User: The target is the cellobiose-specific IIA component of a PTS sugar uptake system from Erysipelotrichaceae. Where does this 71-residue minibinder sit on it?

Target: MNEVDLTQKIEQRLLMIVAHAGDANAKVFDAIDEYESGDTERAYAILDEAQKELLIAHRSQYELMNEEAQGEEIVPSILMIHAMDICMNAANSIQYTKRLIALLETKK

Starting binder: SYAESVRIAEEMVDIEEDTLGLYQRLARMARRAGNEDALKLVQELVVMQRGHVAVARARRKKARQELAEHS

Here is the predicted structure of the unmutated complex.
Amino acid sequence: MNEVDLTQKIEQRLLMIVAHAGDANAKVFDAIDEYESGDTERAYAILDEAQKELLIAHRSQYELMNEEAQGEEIVPSILMIHAMDICMNAANSIQYTKRLIALLETKK
Amino acid sequence: SYAESVRIAEEMVDIEEDTLGLYQRLARMARRAGNEDALKLVQELVVMQRGHVAVARARRKKARQELAEHS
């Protein structure tokens, strides 16, 4: 695989990581919509789906960082930092929304 | 590239601002429910998230300035 092809595959992978993390975060908004409409079980199901989507992104991010494509150390790029930020944002959103719903449910 | 850096920074601002809106919505839900524990948690999240938005906006501004200087 030539260096241009490898660079393109790394970028493609980072963009897919960003997409999966973004989809996970979007699902958090959907879950809140379902909760406010009264469907708490559906809200939790969507949050579980979001967490599974995020796990895919986390696994891909970890694999990319450790593969060190072609044995080279990967210097953190702006795109890689962006993917890490989005993953962290999605993880926090999922966790805090689950916690808030649980608190609201205990006081119903 | 400079254009790519701007696009990434703009995406991050959108995401951080959406997340701030999410926590503000959760705060309104907790307030309407009269749930002091939930409200306290989410108010702390709102404060933290405002900081994230400010950082993202600063990075966007810097990326835009750098693109303009090299365009």

Reply: It lies across the target's helices, on a site formed by residues from V28 to E36 and from I78 to K107. The binder's first helix supplies most of the contacts, with others from its second helix and the connecting loop. All structures and binding outcomes here are computational estimates, and none has been measured.

User: Taking the starting binder as the reference, what does M29I do?

Reply: It gives a large predicted gain. Binder M29, on the first helix, rests against target Y35, E36 and L104, whereas isoleucine keeps only E36. The contacts don't explain the gain, though a shorter, branched side chain may have less flexibility to lose on binding. This design becomes the reference.

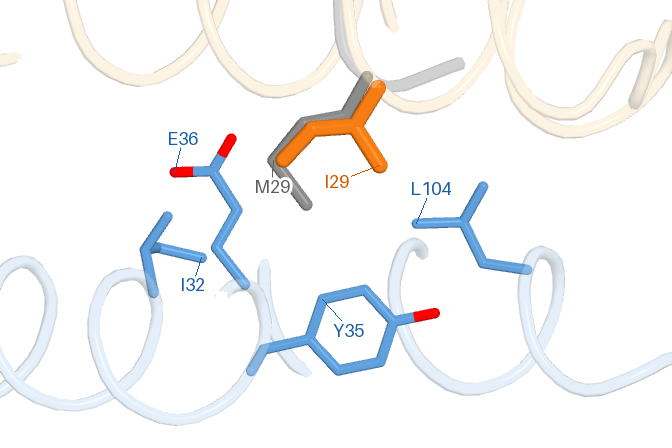
M29I beside target I32, Y35, E36 and L104, with the old side chain gray, the new one orange and target residues blue. Only one of the repeated predictions is pictured each time, with dashes for its possible hydrogen bonds; the description keeps to bonds found in a majority of the models.

User: What about Y23T, on the same helix?

Reply: That is predicted to weaken binding greatly. Binder Y23 lies against target Y96, and with threonine the binder can no longer be placed reliably on the target. A small side chain probably cannot cover the surface that the aromatic ring does. The reference keeps tyrosine.

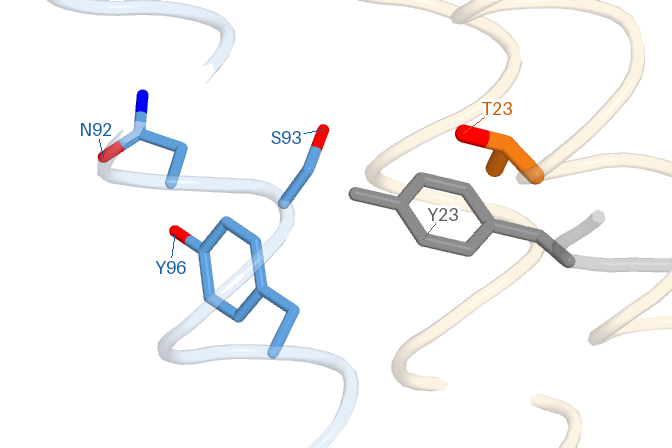
Y23T with target N92, S93 and Y96.

User: How does I29N fare?

Reply: The predicted loss is large. Binder I29 sits against target E36, but the asparagine design has no dependable bound structure from which to read contacts. Since the two side chains are similar in size, the likely problem is a polar amide where a nonpolar surface is preferred. Isoleucine stays.

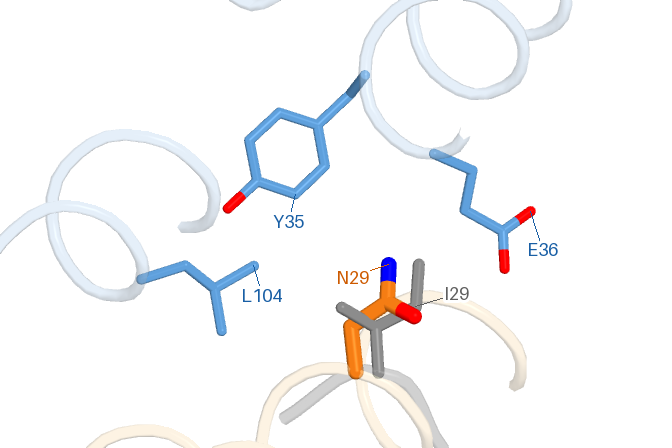
I29N laid onto the earlier design's pose, with target Y35, E36 and L104.

User: And R25Y?

Reply: It is predicted to be very harmful, and is set aside. From the first helix, binder R25 leans on target I32 and forms salt bridges with target D33 and E36. With tyrosine, the binder's placement is uncertain. Removing the positive charge that faces those acids is a plausible cause.

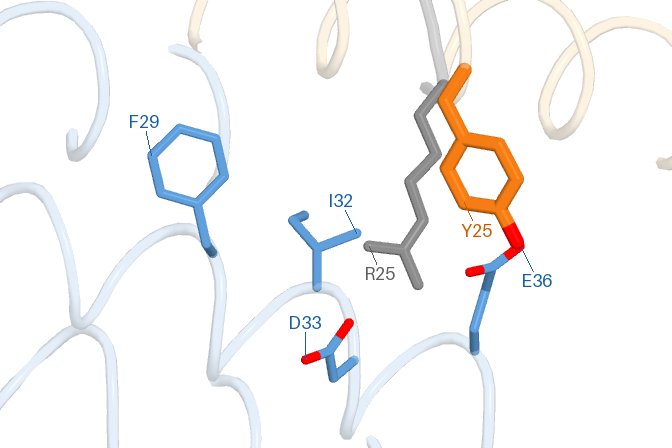
R25Y laid onto the earlier design's pose, with target F29, I32, D33 and E36.

User: What happens with A30Q?

Reply: A large predicted loss follows, so alanine is retained. Binder A30, late in the first helix, only grazes target L104. Glutamine may be too bulky for the space there, but no trustworthy complex emerges to confirm any crowding.

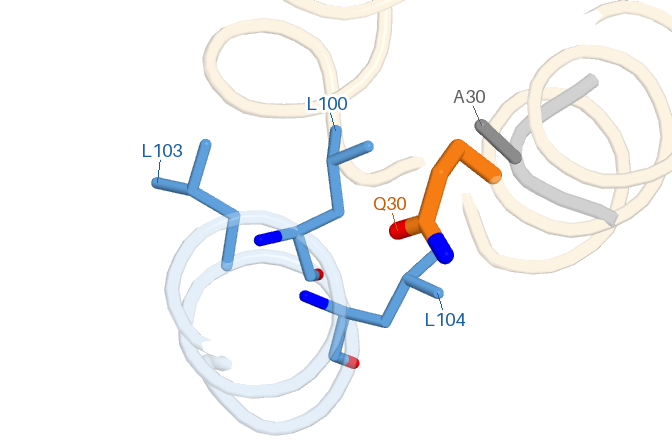
A30Q laid onto the earlier design's pose, with target L100, L103 and L104.

User: What does E16H do?

Reply: It is predicted to strengthen binding greatly. Binder E16, midway along the first helix, hardly reaches target N89 in the reference. Histidine settles against N89 and hydrogen bonds to target D85. Nearby, binder T19 gains packing against target N89, while binder Y23 trades target Y96 for S93. The benefit probably comes from replacing a negative charge near an aspartate with a hydrogen bond donor. The reference now carries M29I+E16H.

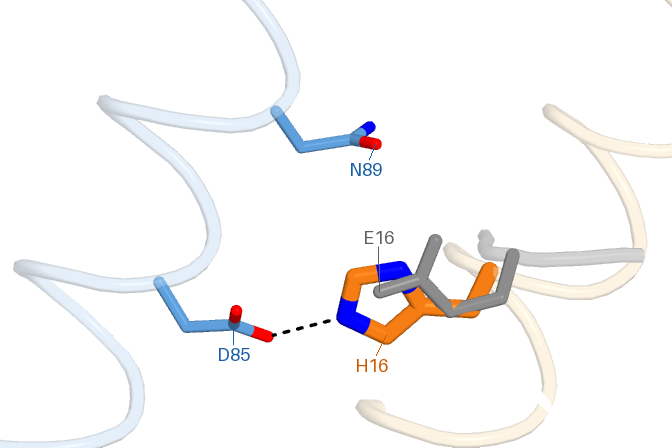
E16H with target D85 and N89.

User: In that background, what about I29M?

Reply: Restoring methionine is a predicted loss. It keeps isoleucine's contact with target E36 and adds target Y35. Elsewhere, binder S5 meets target I78 and binder A38 meets target L103, while binder L41 leaves target L100. As in the earlier comparison, methionine touches more of the target yet fares worse, so isoleucine remains.

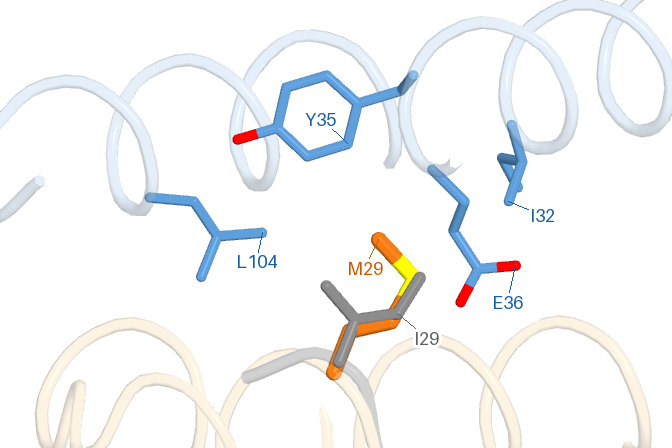
I29M with target I32, Y35, E36 and L104.

User: How does L26V compare?

Reply: This change is predicted to be helpful. On the first helix, valine fits against target I32 and L100 just as leucine does. Binder I29 also reaches target L104, and binder Y23 loses its packing with target S93. The smaller hydrophobic residue may let this end of the helix sit more snugly. The reference becomes M29I+E16H+L26V.

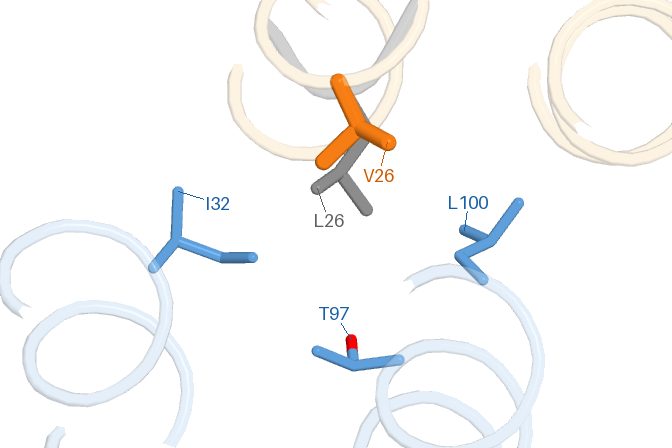
L26V with target I32, T97 and L100.

User: What is the effect of H16L?

Reply: It is predicted to weaken binding. Leucine still touches target N89, but gives up histidine's hydrogen bond and packing with target D85. Binder Q49 gains a hydrogen bond to target N89 and binder R59 a salt bridge to target D85, apparently without making up the difference. This suggests that histidine's own polar contact matters, beyond the removal of glutamate's charge. Histidine is kept.

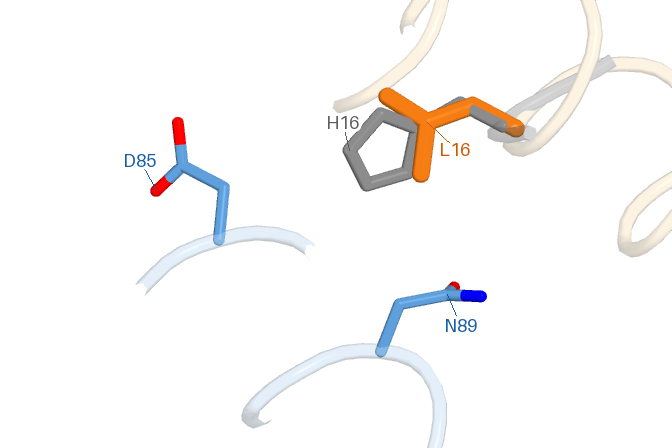
H16L with target D85 and N89.

User: And L22K?

Reply: That brings a large predicted loss. Binder L22, on the first helix, nestles against target F29 and I32. Lysine keeps both, adds target V28 and hydrogen bonds to target N25, including its backbone. Those bonds probably cannot repay the cost of drawing a charged group out of water into a hydrophobic patch. The reference keeps leucine.

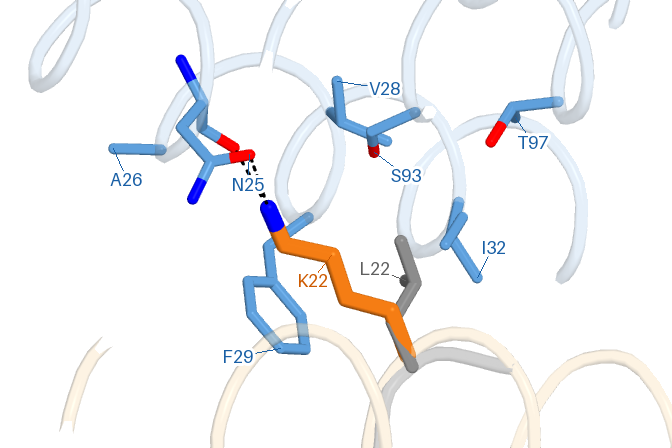
L22K with target N25, A26, V28, F29, I32, S93 and T97.

User: On the second helix, what does Q49R do?

Reply: It is predicted to be harmful and is not carried forward. Binder Q49 just brushes target N89, and arginine hydrogen bonds to it. However, binder H16 loses both its packing with target N89 and its hydrogen bond to target D85. Binder I8 also leaves target L79, while binder I15 and Y23 gain target N89 and L100, respectively. Arginine seems to disturb a more valuable arrangement around the histidine.

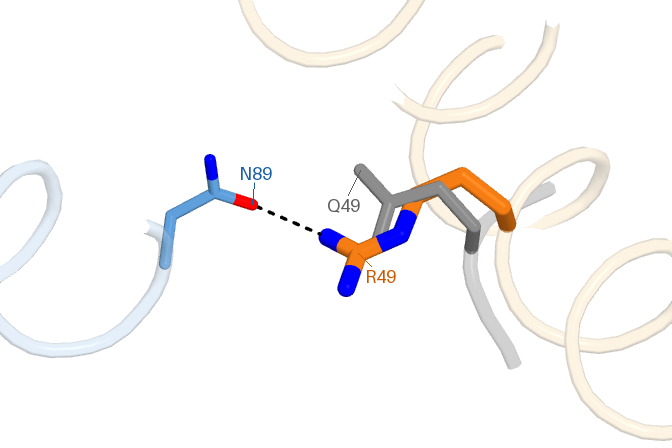
Q49R with target N89.

User: What about A3D?

Reply: Predicted binding is about the same. Near the start of the binder's first helix, neither alanine nor aspartate makes a lasting contact with the target, which is probably why the charge is tolerated. The reference stands.

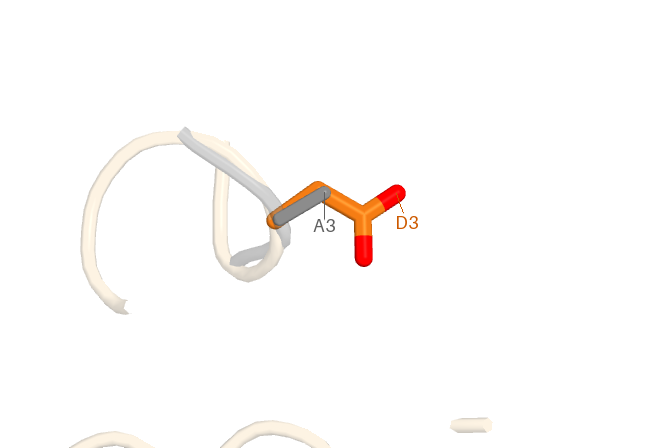
A3D, with no target residue close enough to be drawn.

User: How does R25K fare?

Reply: It is predicted to be harmless, with no clear benefit, so arginine stays. Lysine reproduces the contact with target I32 and the salt bridges to target D33 and E36. Set beside the tyrosine design, this suggests that the position needs a positive charge on a long, flexible side chain, which either residue supplies.

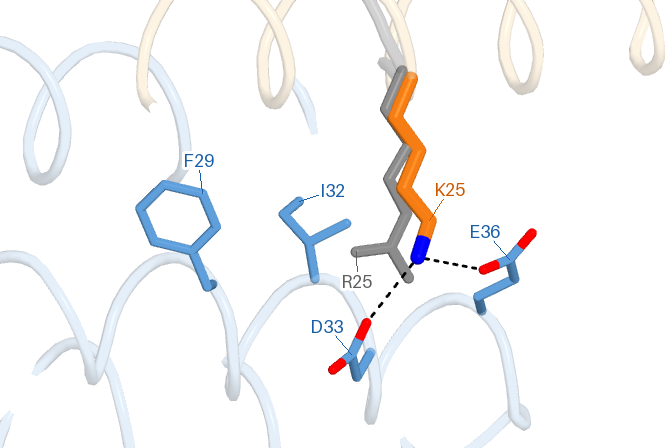
R25K with target F29, I32, D33 and E36.

User: What happens with Y23F?

Reply: There is essentially no predicted difference. In this reference, binder Y23 only skims target N92, S93 and Y96, and phenylalanine has no consistent contact. The hydroxyl therefore looks dispensable. Given the threonine result in an earlier background, the ring's bulk may matter, although these faint contacts don't show why. Tyrosine remains.

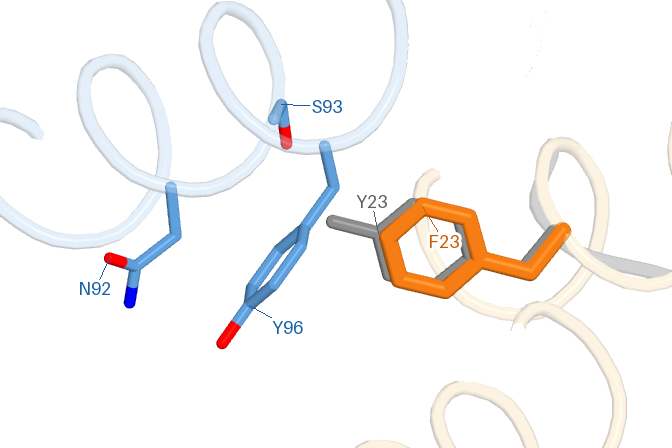
Y23F with target N92, S93 and Y96.

User: And G34Q, in the binder's loop?

Reply: The change is predicted to be neutral. Glycine has no regular partner on the target, and glutamine makes only glancing contact with target K107. A touch at the rim of the site probably contributes little, and the reference keeps glycine.

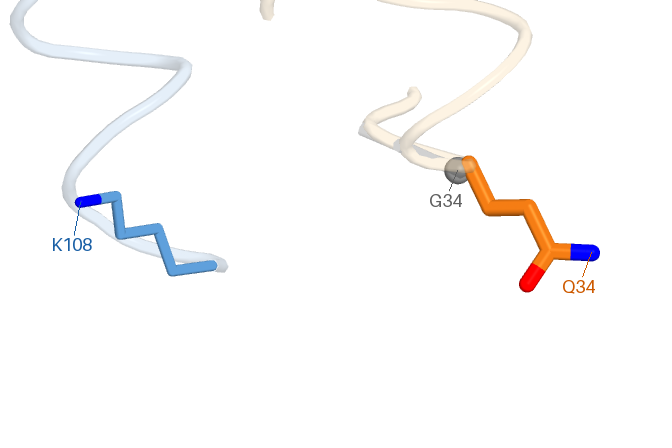
G34Q with target K108.

User: What does L45F do?

Reply: It leaves predicted binding roughly level. Binder L45, on the second helix, rests on target Y96. Phenylalanine holds that contact and adds target L100, while binder Y23 gains packing against target S93 and Y96. There appears to be room for a larger hydrophobic residue but no reward for it, so leucine stays.

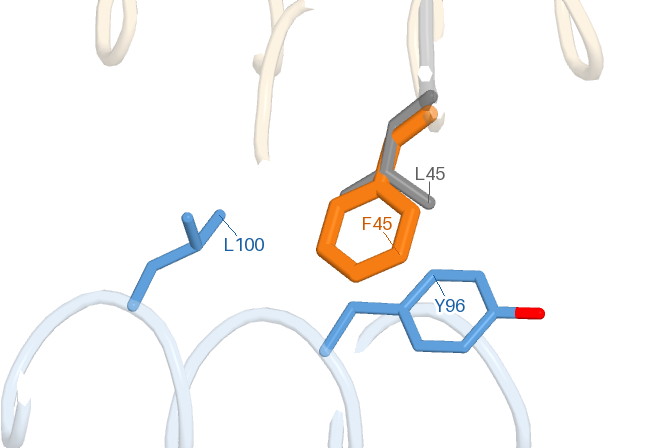
L45F with target Y96 and L100.

User: How about Q49S?

Reply: Neither a gain nor a loss is predicted. Serine gives up glutamine's marginal contact with target N89, which suggests that it contributes little. Shortening this binder side chain is tolerated, whereas the long, charged arginine is not. The reference is unchanged.

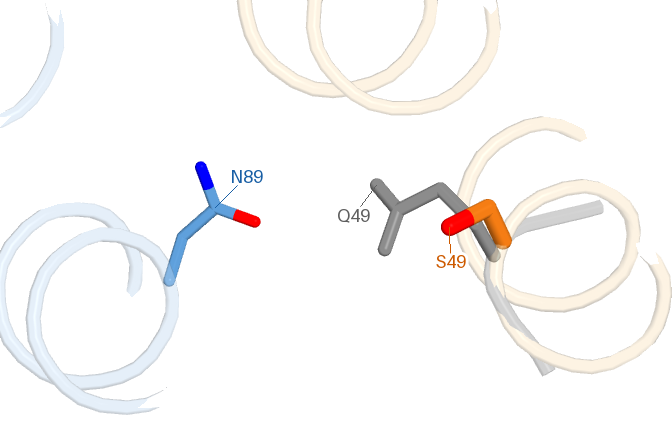
Q49S with target N89.

User: What is the effect of L41V?

Reply: It is predicted to be harmless, though no improvement. From the second helix, leucine and valine both lie against target R99, L100 and L103. The smaller side chain seems sufficient to cover this patch. Leucine is retained.

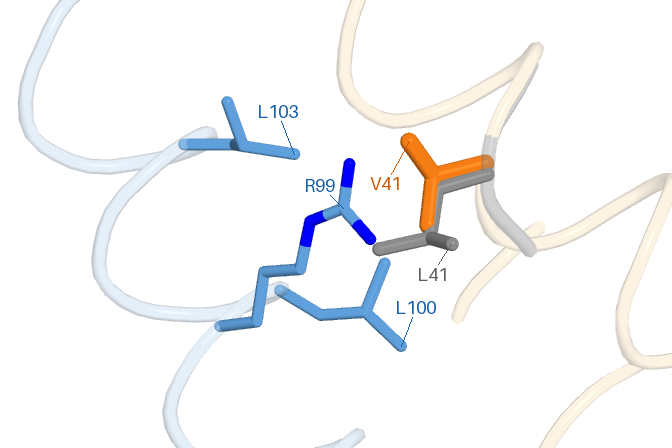
L41V with target R99, L100 and L103.

User: And S5V?

Reply: Predicted binding hardly moves, and serine stays. Early in the binder's first helix, both residues touch target I78. Valine might seem the better partner for isoleucine, but this edge of the interface may be too exposed for that to count.

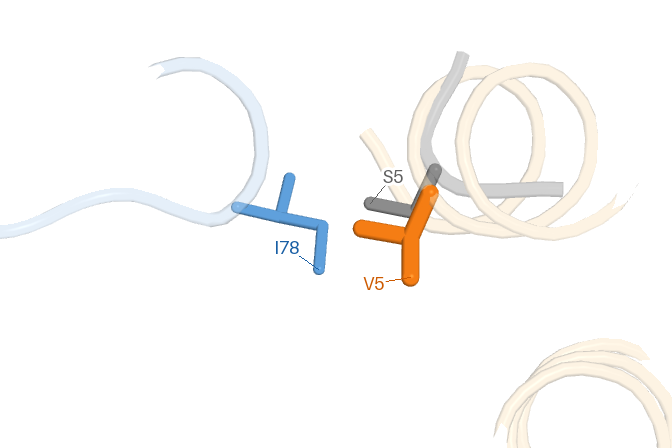
S5V with target I78.

User: Which design is best overall?

Reply: The one carrying M29I+E16H+L26V, which shows a large predicted gain over the starting binder and has a confidently modelled interface.

Its sequence: SYAESVRIAEEMVDIHEDTLGLYQRVARIARRAGNEDALKLVQELVVMQRGHVAVARARRKKARQELAEHS

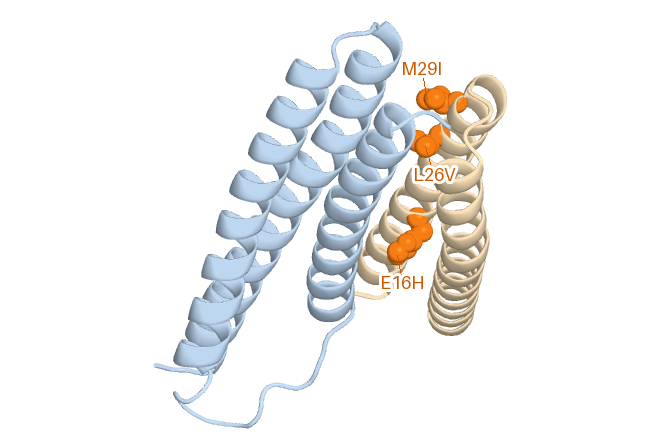
The whole final complex, with the target pale blue, the binder pale orange and the side chains of M29I+E16H+L26V as orange spheres.

User: What does this target want from a binder?

Reply: The predictions favor a helix with a compact hydrophobic face and well-placed polar groups beside it. On that face, binder L22 covers target F29 and I32, binder V26 meets target I32 and L100, and binder I29 meets target E36 and L104. Valine is preferred to leucine at 26, and isoleucine to methionine at 29. For the target's acids, the predictions favor histidine at binder position 16, bonding to target D85, and arginine or lysine at 25, pairing with target D33 and E36. Binder position 23 does well with either tyrosine or phenylalanine.

On the second helix, binder positions 41 and 45 cover the target from Y96 to L103 and tolerate the hydrophobic alternatives tried. Binder I8, M12, I15 and V42 add packing, and binder E11 and T19 hydrogen bond to target H82 and N89, respectively, but no design tests their importance.

In the binder, the predictions argue against lysine at 22, threonine at 23, an uncharged ring at 25, a polar amide at 29, glutamine in place of the small alanine at 30, and arginine at 49. They favor side chains that match the local size and charge over those that simply touch more of the target.